Interviewer: The target is ribosome-binding factor A, from candidate phyla bacteria: MRIEKVNELISQELGRIIQEEIEFEPGVMATIMRTDTSETLENATVYISIFPEAKRGSAIGLLNEKIGDLQKLLNRRLFLRFVPKILFKIDDSVVFLSELDKTFDEIREK

The starting minibinder is: PPSDEELIELIKKELRPKLLILLDIIEGLKEILKYNDDEKQNKEFVLFIKNILVNKIYAEINSQFAVYDFSVSWEEQQKLVLEVAKEIKQ

Predicted structure:
């Protein structure tokens, strides 16, 4: 249960930090979808969804360029004894979203 | 106090009306996007918004059920959303 709370805190606070500190190219939107913190609390993978798809590489590159600064700000905002080291990954929920679309299409046809 | 199984059933009951609202929002978005010529970008944007909305629904549900010291993993959230979506059939 502590892991799920840590995941929520990281997603919430890091999302605010990115919004305040990172300036993406015009028309680029990025949002944290979830955070997966290791059981040892040493590492946290932060999954990011980015629109449009063509800008995923540049947007994640900018986040990675700033990751040291983002980590420092996160450490200051989370009043935890030990804040996990963050890592960014692109969220790709394609399979789930495809299944949901199929199900919704079946609802509309009926 | 409710069992885990009872809490799962309550979560599914809360999901149903939220997923119906999600369905209506996405359909309305698709209608608006008909005026935009870039069909690939439209499809990407709809998926992006849908993903955000589903995660917002679960954030609300996890907050609502936090009083029971109960939450579901991200994988279980996806499973429950799919189960409820299938149950919405008339």

Where do they meet?

Designer: The binder's second helix crosses target strands bearing Met29, Thr31, Met33 and Phe51. All three binder helices meet the target's helical stretch from Phe96 to Arg108. Every structure and binding effect here is computed, not measured.

Interviewer: The first trial makes the replacements Glu44Asn and Ala85Glu. Glu44 touches target Phe51 and hydrogen-bonds to Glu53's backbone; Ala85 touches target Thr103. Would binding be weaker or stronger?

Designer: Weaker, most likely, so the start remains the current lead. Asn44 hydrogen-bonds to Glu53 but leaves Phe51, and Glu85 finds no steady partner. Lost packing may outweigh removing the repulsion between Glu44 and Glu53.

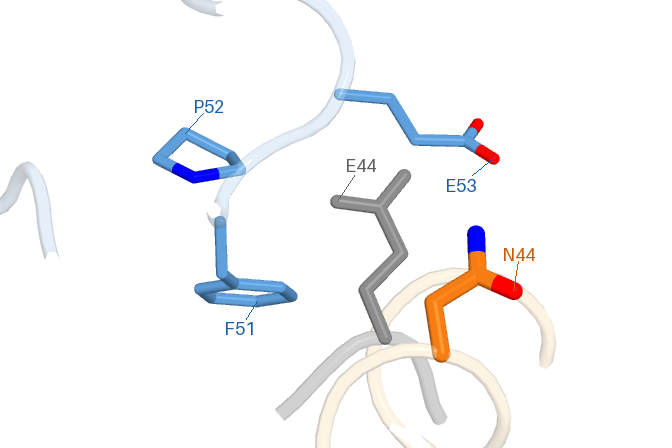
Glu44Asn near target Phe51 and Glu53, with the old side chain gray, the new orange and target residues blue. Dashes in these pictures mark polar contacts in a single prediction; a bond that most other predictions lack is treated as absent in the text.

Interviewer: Next come Asn51Arg and Trp74Ala. Asn51 touches target Met33 and Leu97 and hydrogen-bonds to Asp91; Trp74 rests on target Arg34. Your best estimate?

Designer: They weaken binding, by this estimate. Arg51 bonds to target Ser49 instead of Asp91 and approaches the like-charged Arg56, while Ala74 loses Arg34. Either could be costly.

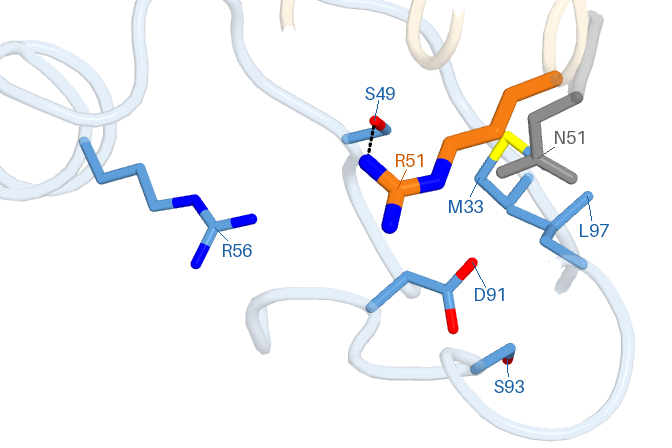
Asn51Arg among target Met33, Ser49, Arg56 and Asp91.

Interviewer: Phe48 covers target Met29, Thr31 and Ser49 through Phe51; Asn55 touches target Met33. Is a variant with Phe48Gly and Asn55Val stronger?

Designer: No, it is predicted weaker. Val55 adds Thr31, but Gly48 only grazes the patch, and neighbouring binder residues lose Phe51. Glycine probably leaves a hollow and loosens the helix.

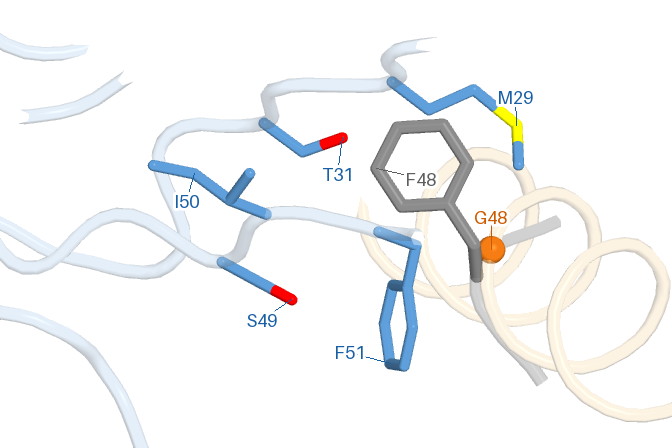
Phe48Gly beside target Met29, Thr31 and Phe51.

Interviewer: Now Glu44Leu and Lys86Ser. Glu44 holds target Phe51 and Glu53, while Lys86 grazes target Thr103. Weaker or stronger?

Designer: Weaker, in the prediction. Ser86 still grazes Thr103, but Leu44 scarcely reaches either partner. Its side chain cannot hydrogen-bond, which may matter at this partly polar edge.

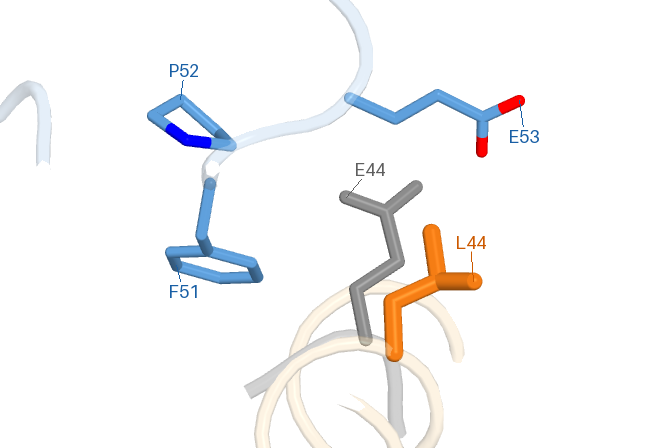
Glu44Leu beside target Phe51, Pro52 and Glu53.

Interviewer: Take Gln41Arg, Glu44Ile, Leu47Phe and Gln78Leu. Gln41 and Glu44 touch target Phe51, Leu47 brushes target Leu97 and Asp101, and Gln78 meets target Phe96. What is your estimate?

Designer: A large predicted weakening. The variant has no reliable placement on the target, so contacts cannot explain it.

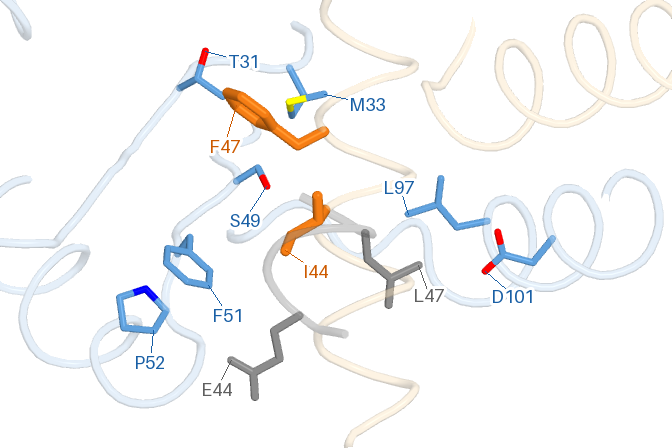
Glu44Ile and Leu47Phe, laid onto the earlier design's pose, near target Phe51 and Leu97.

Interviewer: What about Phe48Ala, Asn51Ile, Trp74Tyr and Val81Tyr? The originals touch the target's strands, Asp91, Arg34, and Phe96 with Leu100, respectively. Is this stronger?

Designer: No, far weaker as modelled, and its position is uncertain. Shrinking Phe48 and removing Asn51's polar group are suspects, but no replacement is isolated.

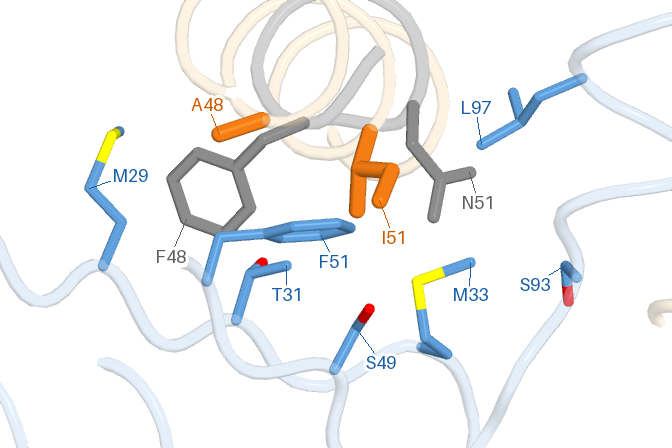
Asn51Ile and Phe48Ala near target Met29, Met33, Phe51 and Leu97.

Interviewer: Glu44Ile and Leu47Phe return with Trp74Glu and Gln78Val, the latter two at contacts with target Arg34 and Phe96. Weaker or stronger?

Designer: Much weaker, most likely, again without a trustworthy arrangement. The recurring pair may fit poorly, though both trials also replace Gln78.

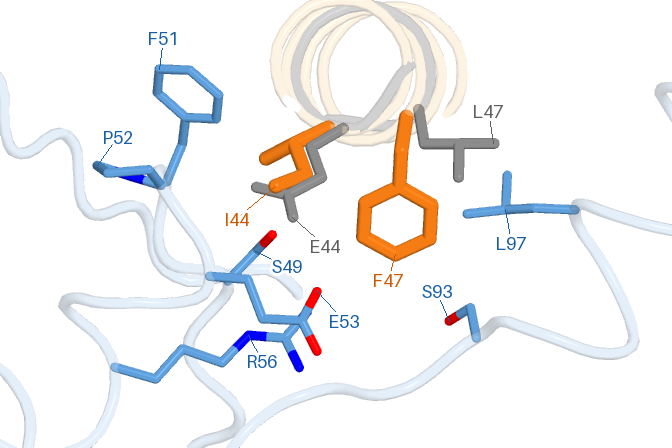
Glu44Ile and Leu47Phe, laid onto the earlier design's pose, near target Phe51, Glu53 and Leu97.

Interviewer: Consider Gln78Ile and Leu82Tyr. Both originals touch target Phe96, and Leu82 also meets Glu99 and Leu100. Do these strengthen, weaken or preserve binding?

Designer: Weaken it, by this estimate. Both keep their partners, and Tyr82 adds backbone hydrogen bonds. However, binder Asn51 trades Asp91 for Ser93, and binder Val54 leaves Phe96. The larger ring may shift the interface.

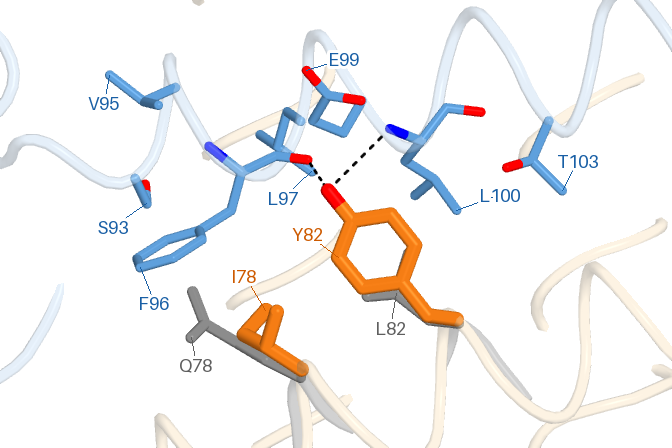
Leu82Tyr and Gln78Ile beside target Phe96, Glu99 and Leu100.

Interviewer: Next are Glu27Gln, Glu44Tyr, Leu82His and Lys86Leu. Glu27 forms a salt bridge with target Arg108; the others meet target Phe51, Phe96 and, faintly, Thr103. Is it stronger?

Designer: No, computed binding is weaker. Gln27 loses the bridge and Tyr44 only skims Phe51. His82 and Leu86 both touch Thr103, but His82 abandons Phe96 and Leu100, probably a poor exchange for leucine's hydrophobic fit.

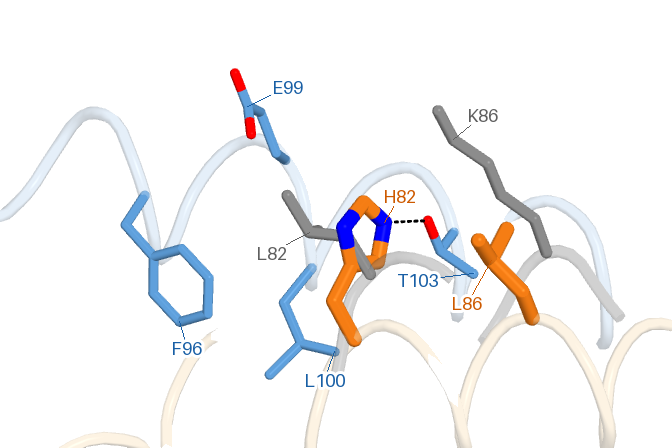
Leu82His and Lys86Leu near target Phe96, Leu100 and Thr103.

Interviewer: Now Leu19Val, Glu27Asn, Phe45Met and Ile88Phe. On the target, Leu19 brushes Phe104, Glu27 pairs with Arg108, Phe45 touches Met29 and Phe51, and Ile88 touches Ile107. Weaker or stronger?

Designer: Probably neither; the prediction is roughly equal, and the start stays the current lead. Val19 settles against Phe104, while Met45 and Phe88 keep their partners. Asn27 loses the salt bridge, but binder Glu31 forms one with Arg108, perhaps compensating.

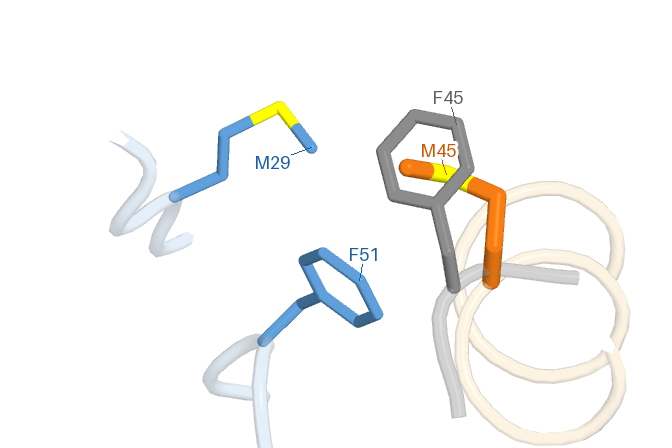
Phe45Met against target Met29 and Phe51.

Interviewer: Then Glu27Asp and Gln77Phe. Glu27 pairs with target Arg108, and Gln77 has no steady target contact. Your estimate?

Designer: They strengthen binding greatly, by this estimate, and this becomes the current lead. Asp27 keeps the bridge, while Phe77 has no steady partner. Elsewhere, binder Asn55 and Ser71 gain hydrogen bonds to target Arg34 and Glu4. The binder may sit better, but the local contacts don't explain so large a gain.

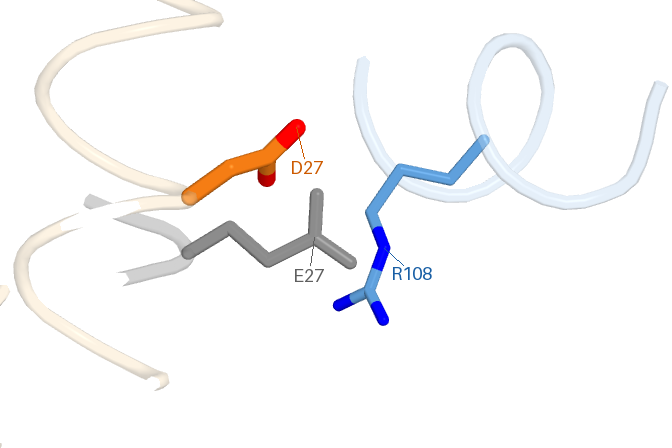
Glu27Asp beside target Arg108.

Interviewer: On that background, try Phe48Tyr and Trp74Glu. Phe48 covers the target patch around Met29 and Phe51; Trp74 rests on target Arg34. Stronger?

Designer: No, predicted to be far weaker. Tyr48 adds a hydrogen bond to Thr31, and Glu74 forms a salt bridge with Arg34, though near the acidic target Asp91. Burying a hydroxyl, losing the tryptophan ring or crowding like charges could outweigh those bonds.

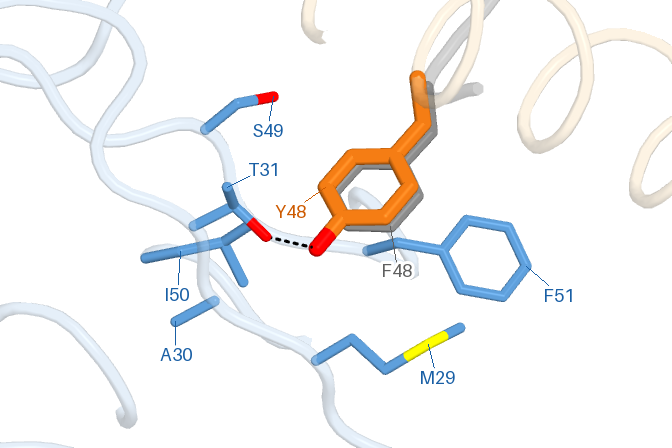
Phe48Tyr among target Met29, Thr31 and Phe51.

Interviewer: Next, Ile52Ala and Ala85Tyr, where Ile52 touches target Met33 and Ala85 target Thr103. Weaker or stronger?

Designer: Weaker, most likely. Ala52 keeps Met33, and Tyr85 spreads over Leu100, Thr103, Phe104 and Ile107, but binder Val81 loses Leu100. The ring may wedge the helices apart, or alanine may underfill its place.

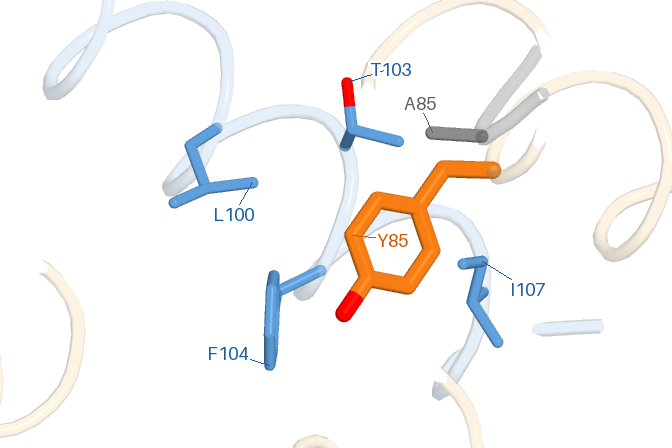
Ala85Tyr against target Leu100, Thr103, Phe104 and Ile107.

Interviewer: Now Leu23Ala, Gln41Glu, Lys50Met and Leu53Lys. Leu23 touches target Phe104, Gln41 target Phe51, and Lys50 target Leu97, with a salt bridge to Asp101. Leu53 has no steady partner. Your estimate?

Designer: A large predicted strengthening, making this the current lead. Met50 lies against Leu97, Leu100, Asp101 and Phe104. Ala23 and Glu41 keep their partners, Lys53 has none, and binder Lys86 gains a salt bridge to target Glu99. Methionine plausibly suits this largely hydrophobic surface better than lysine, though the credit belongs to the group.

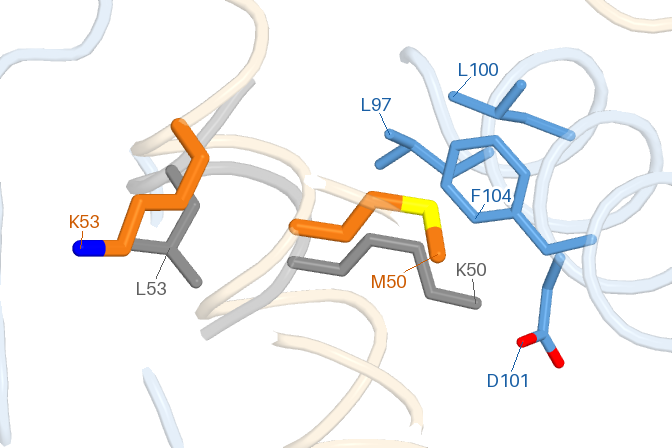
Lys50Met and Leu53Lys, with target Leu97, Leu100, Asp101 and Phe104.

Interviewer: From there come Glu41Asp and Ala85Arg, at contacts with target Phe51 and Thr103. Is this stronger?

Designer: No, weaker as computed. Asp41 retains Phe51. Arg85 hydrogen-bonds to Thr103 and reaches Leu100 and Phe104, but the Lys86 bridge disappears. As with glutamate and tyrosine, the larger side chain may not fit comfortably at position 85.

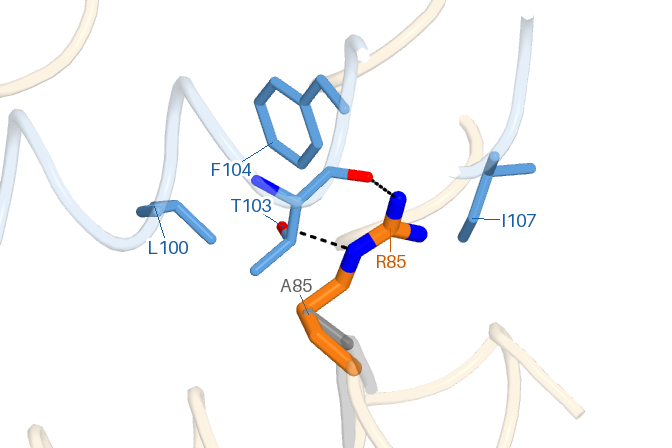
Ala85Arg near target Leu100, Thr103 and Phe104.

Interviewer: Consider Lys43Leu, Phe48Leu, Ile52Val and Gln78His. Lys43 has no steady partner, Phe48 and Ile52 cover the target's strands, and Gln78 touches target Phe96. Weaker or stronger?

Designer: Weaker, by the prediction. Leu43 only brushes target Asp101, and His78 keeps Phe96, although binder Trp74 loses it. Leu48 gives up Ser49 and Ile50, and Val52 gives up Thr31, suggesting that smaller side chains leave the strands poorly covered.

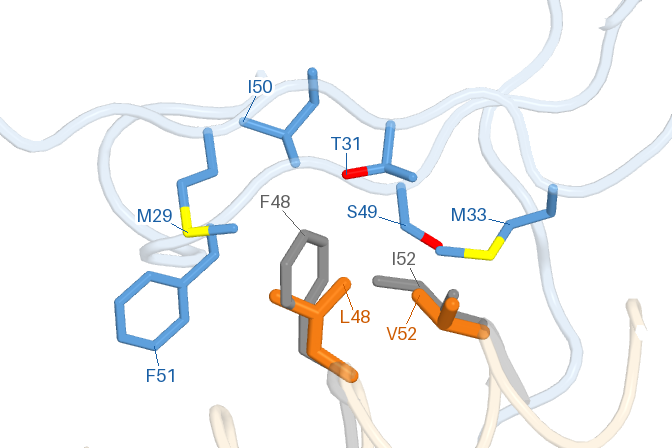
Phe48Leu and Ile52Val against target Met29, Thr31, Met33 and Phe51.

Interviewer: Which design is best overall?

Designer: The one carrying Glu27Asp and Gln77Phe plus Leu23Ala, Gln41Glu, Lys50Met and Leu53Lys. It is predicted to bind far more strongly than the start, with a confidently modelled interface: PPSDEELIELIKKELRPKLLILADIIDGLKEILKYNDDEKENKEFVLFIMNIKVNKIYAEINSQFAVYDFSVSWEEFQKLVLEVAKEIKQ

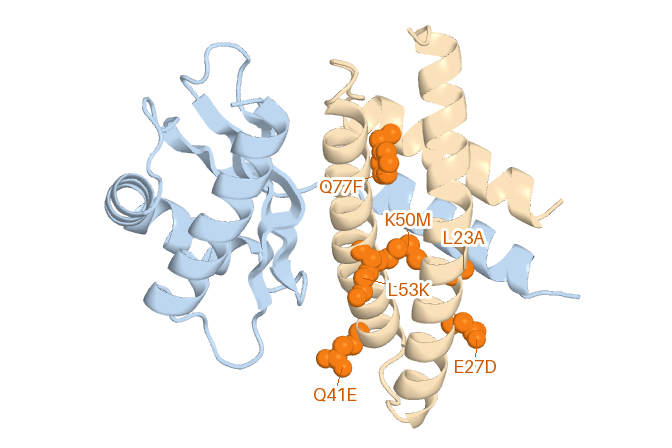
The whole final complex, target pale blue and binder pale orange, with side chains that differ from the start as orange spheres.

Interviewer: What does this target want from a binder?

Designer: The predictions favor hydrophobic coverage of two surfaces. On the target's strands, binder Phe48 and Ile52 cover the patch around Met29, Met33 and Phe51, helped by phenylalanine or methionine at 45. Along the target's helix, Met50, Val81 and Leu82 cover the face from Phe96 to Phe104, with a small alanine at 85.

They also favor well-placed polar partners: Asp27 for target Arg108, Glu44 for Glu53's backbone and Asn51 for Asp91, along with Trp74's ring against Arg34.

They discourage shrinking Phe48 or adding a hydroxyl to it, enlarging Ala85, putting polar rings at 82, and replacing Glu44 or Trp74. Since replacements always come in groups, each preference is an inference, and extra contacts alone often fail to improve predicted binding.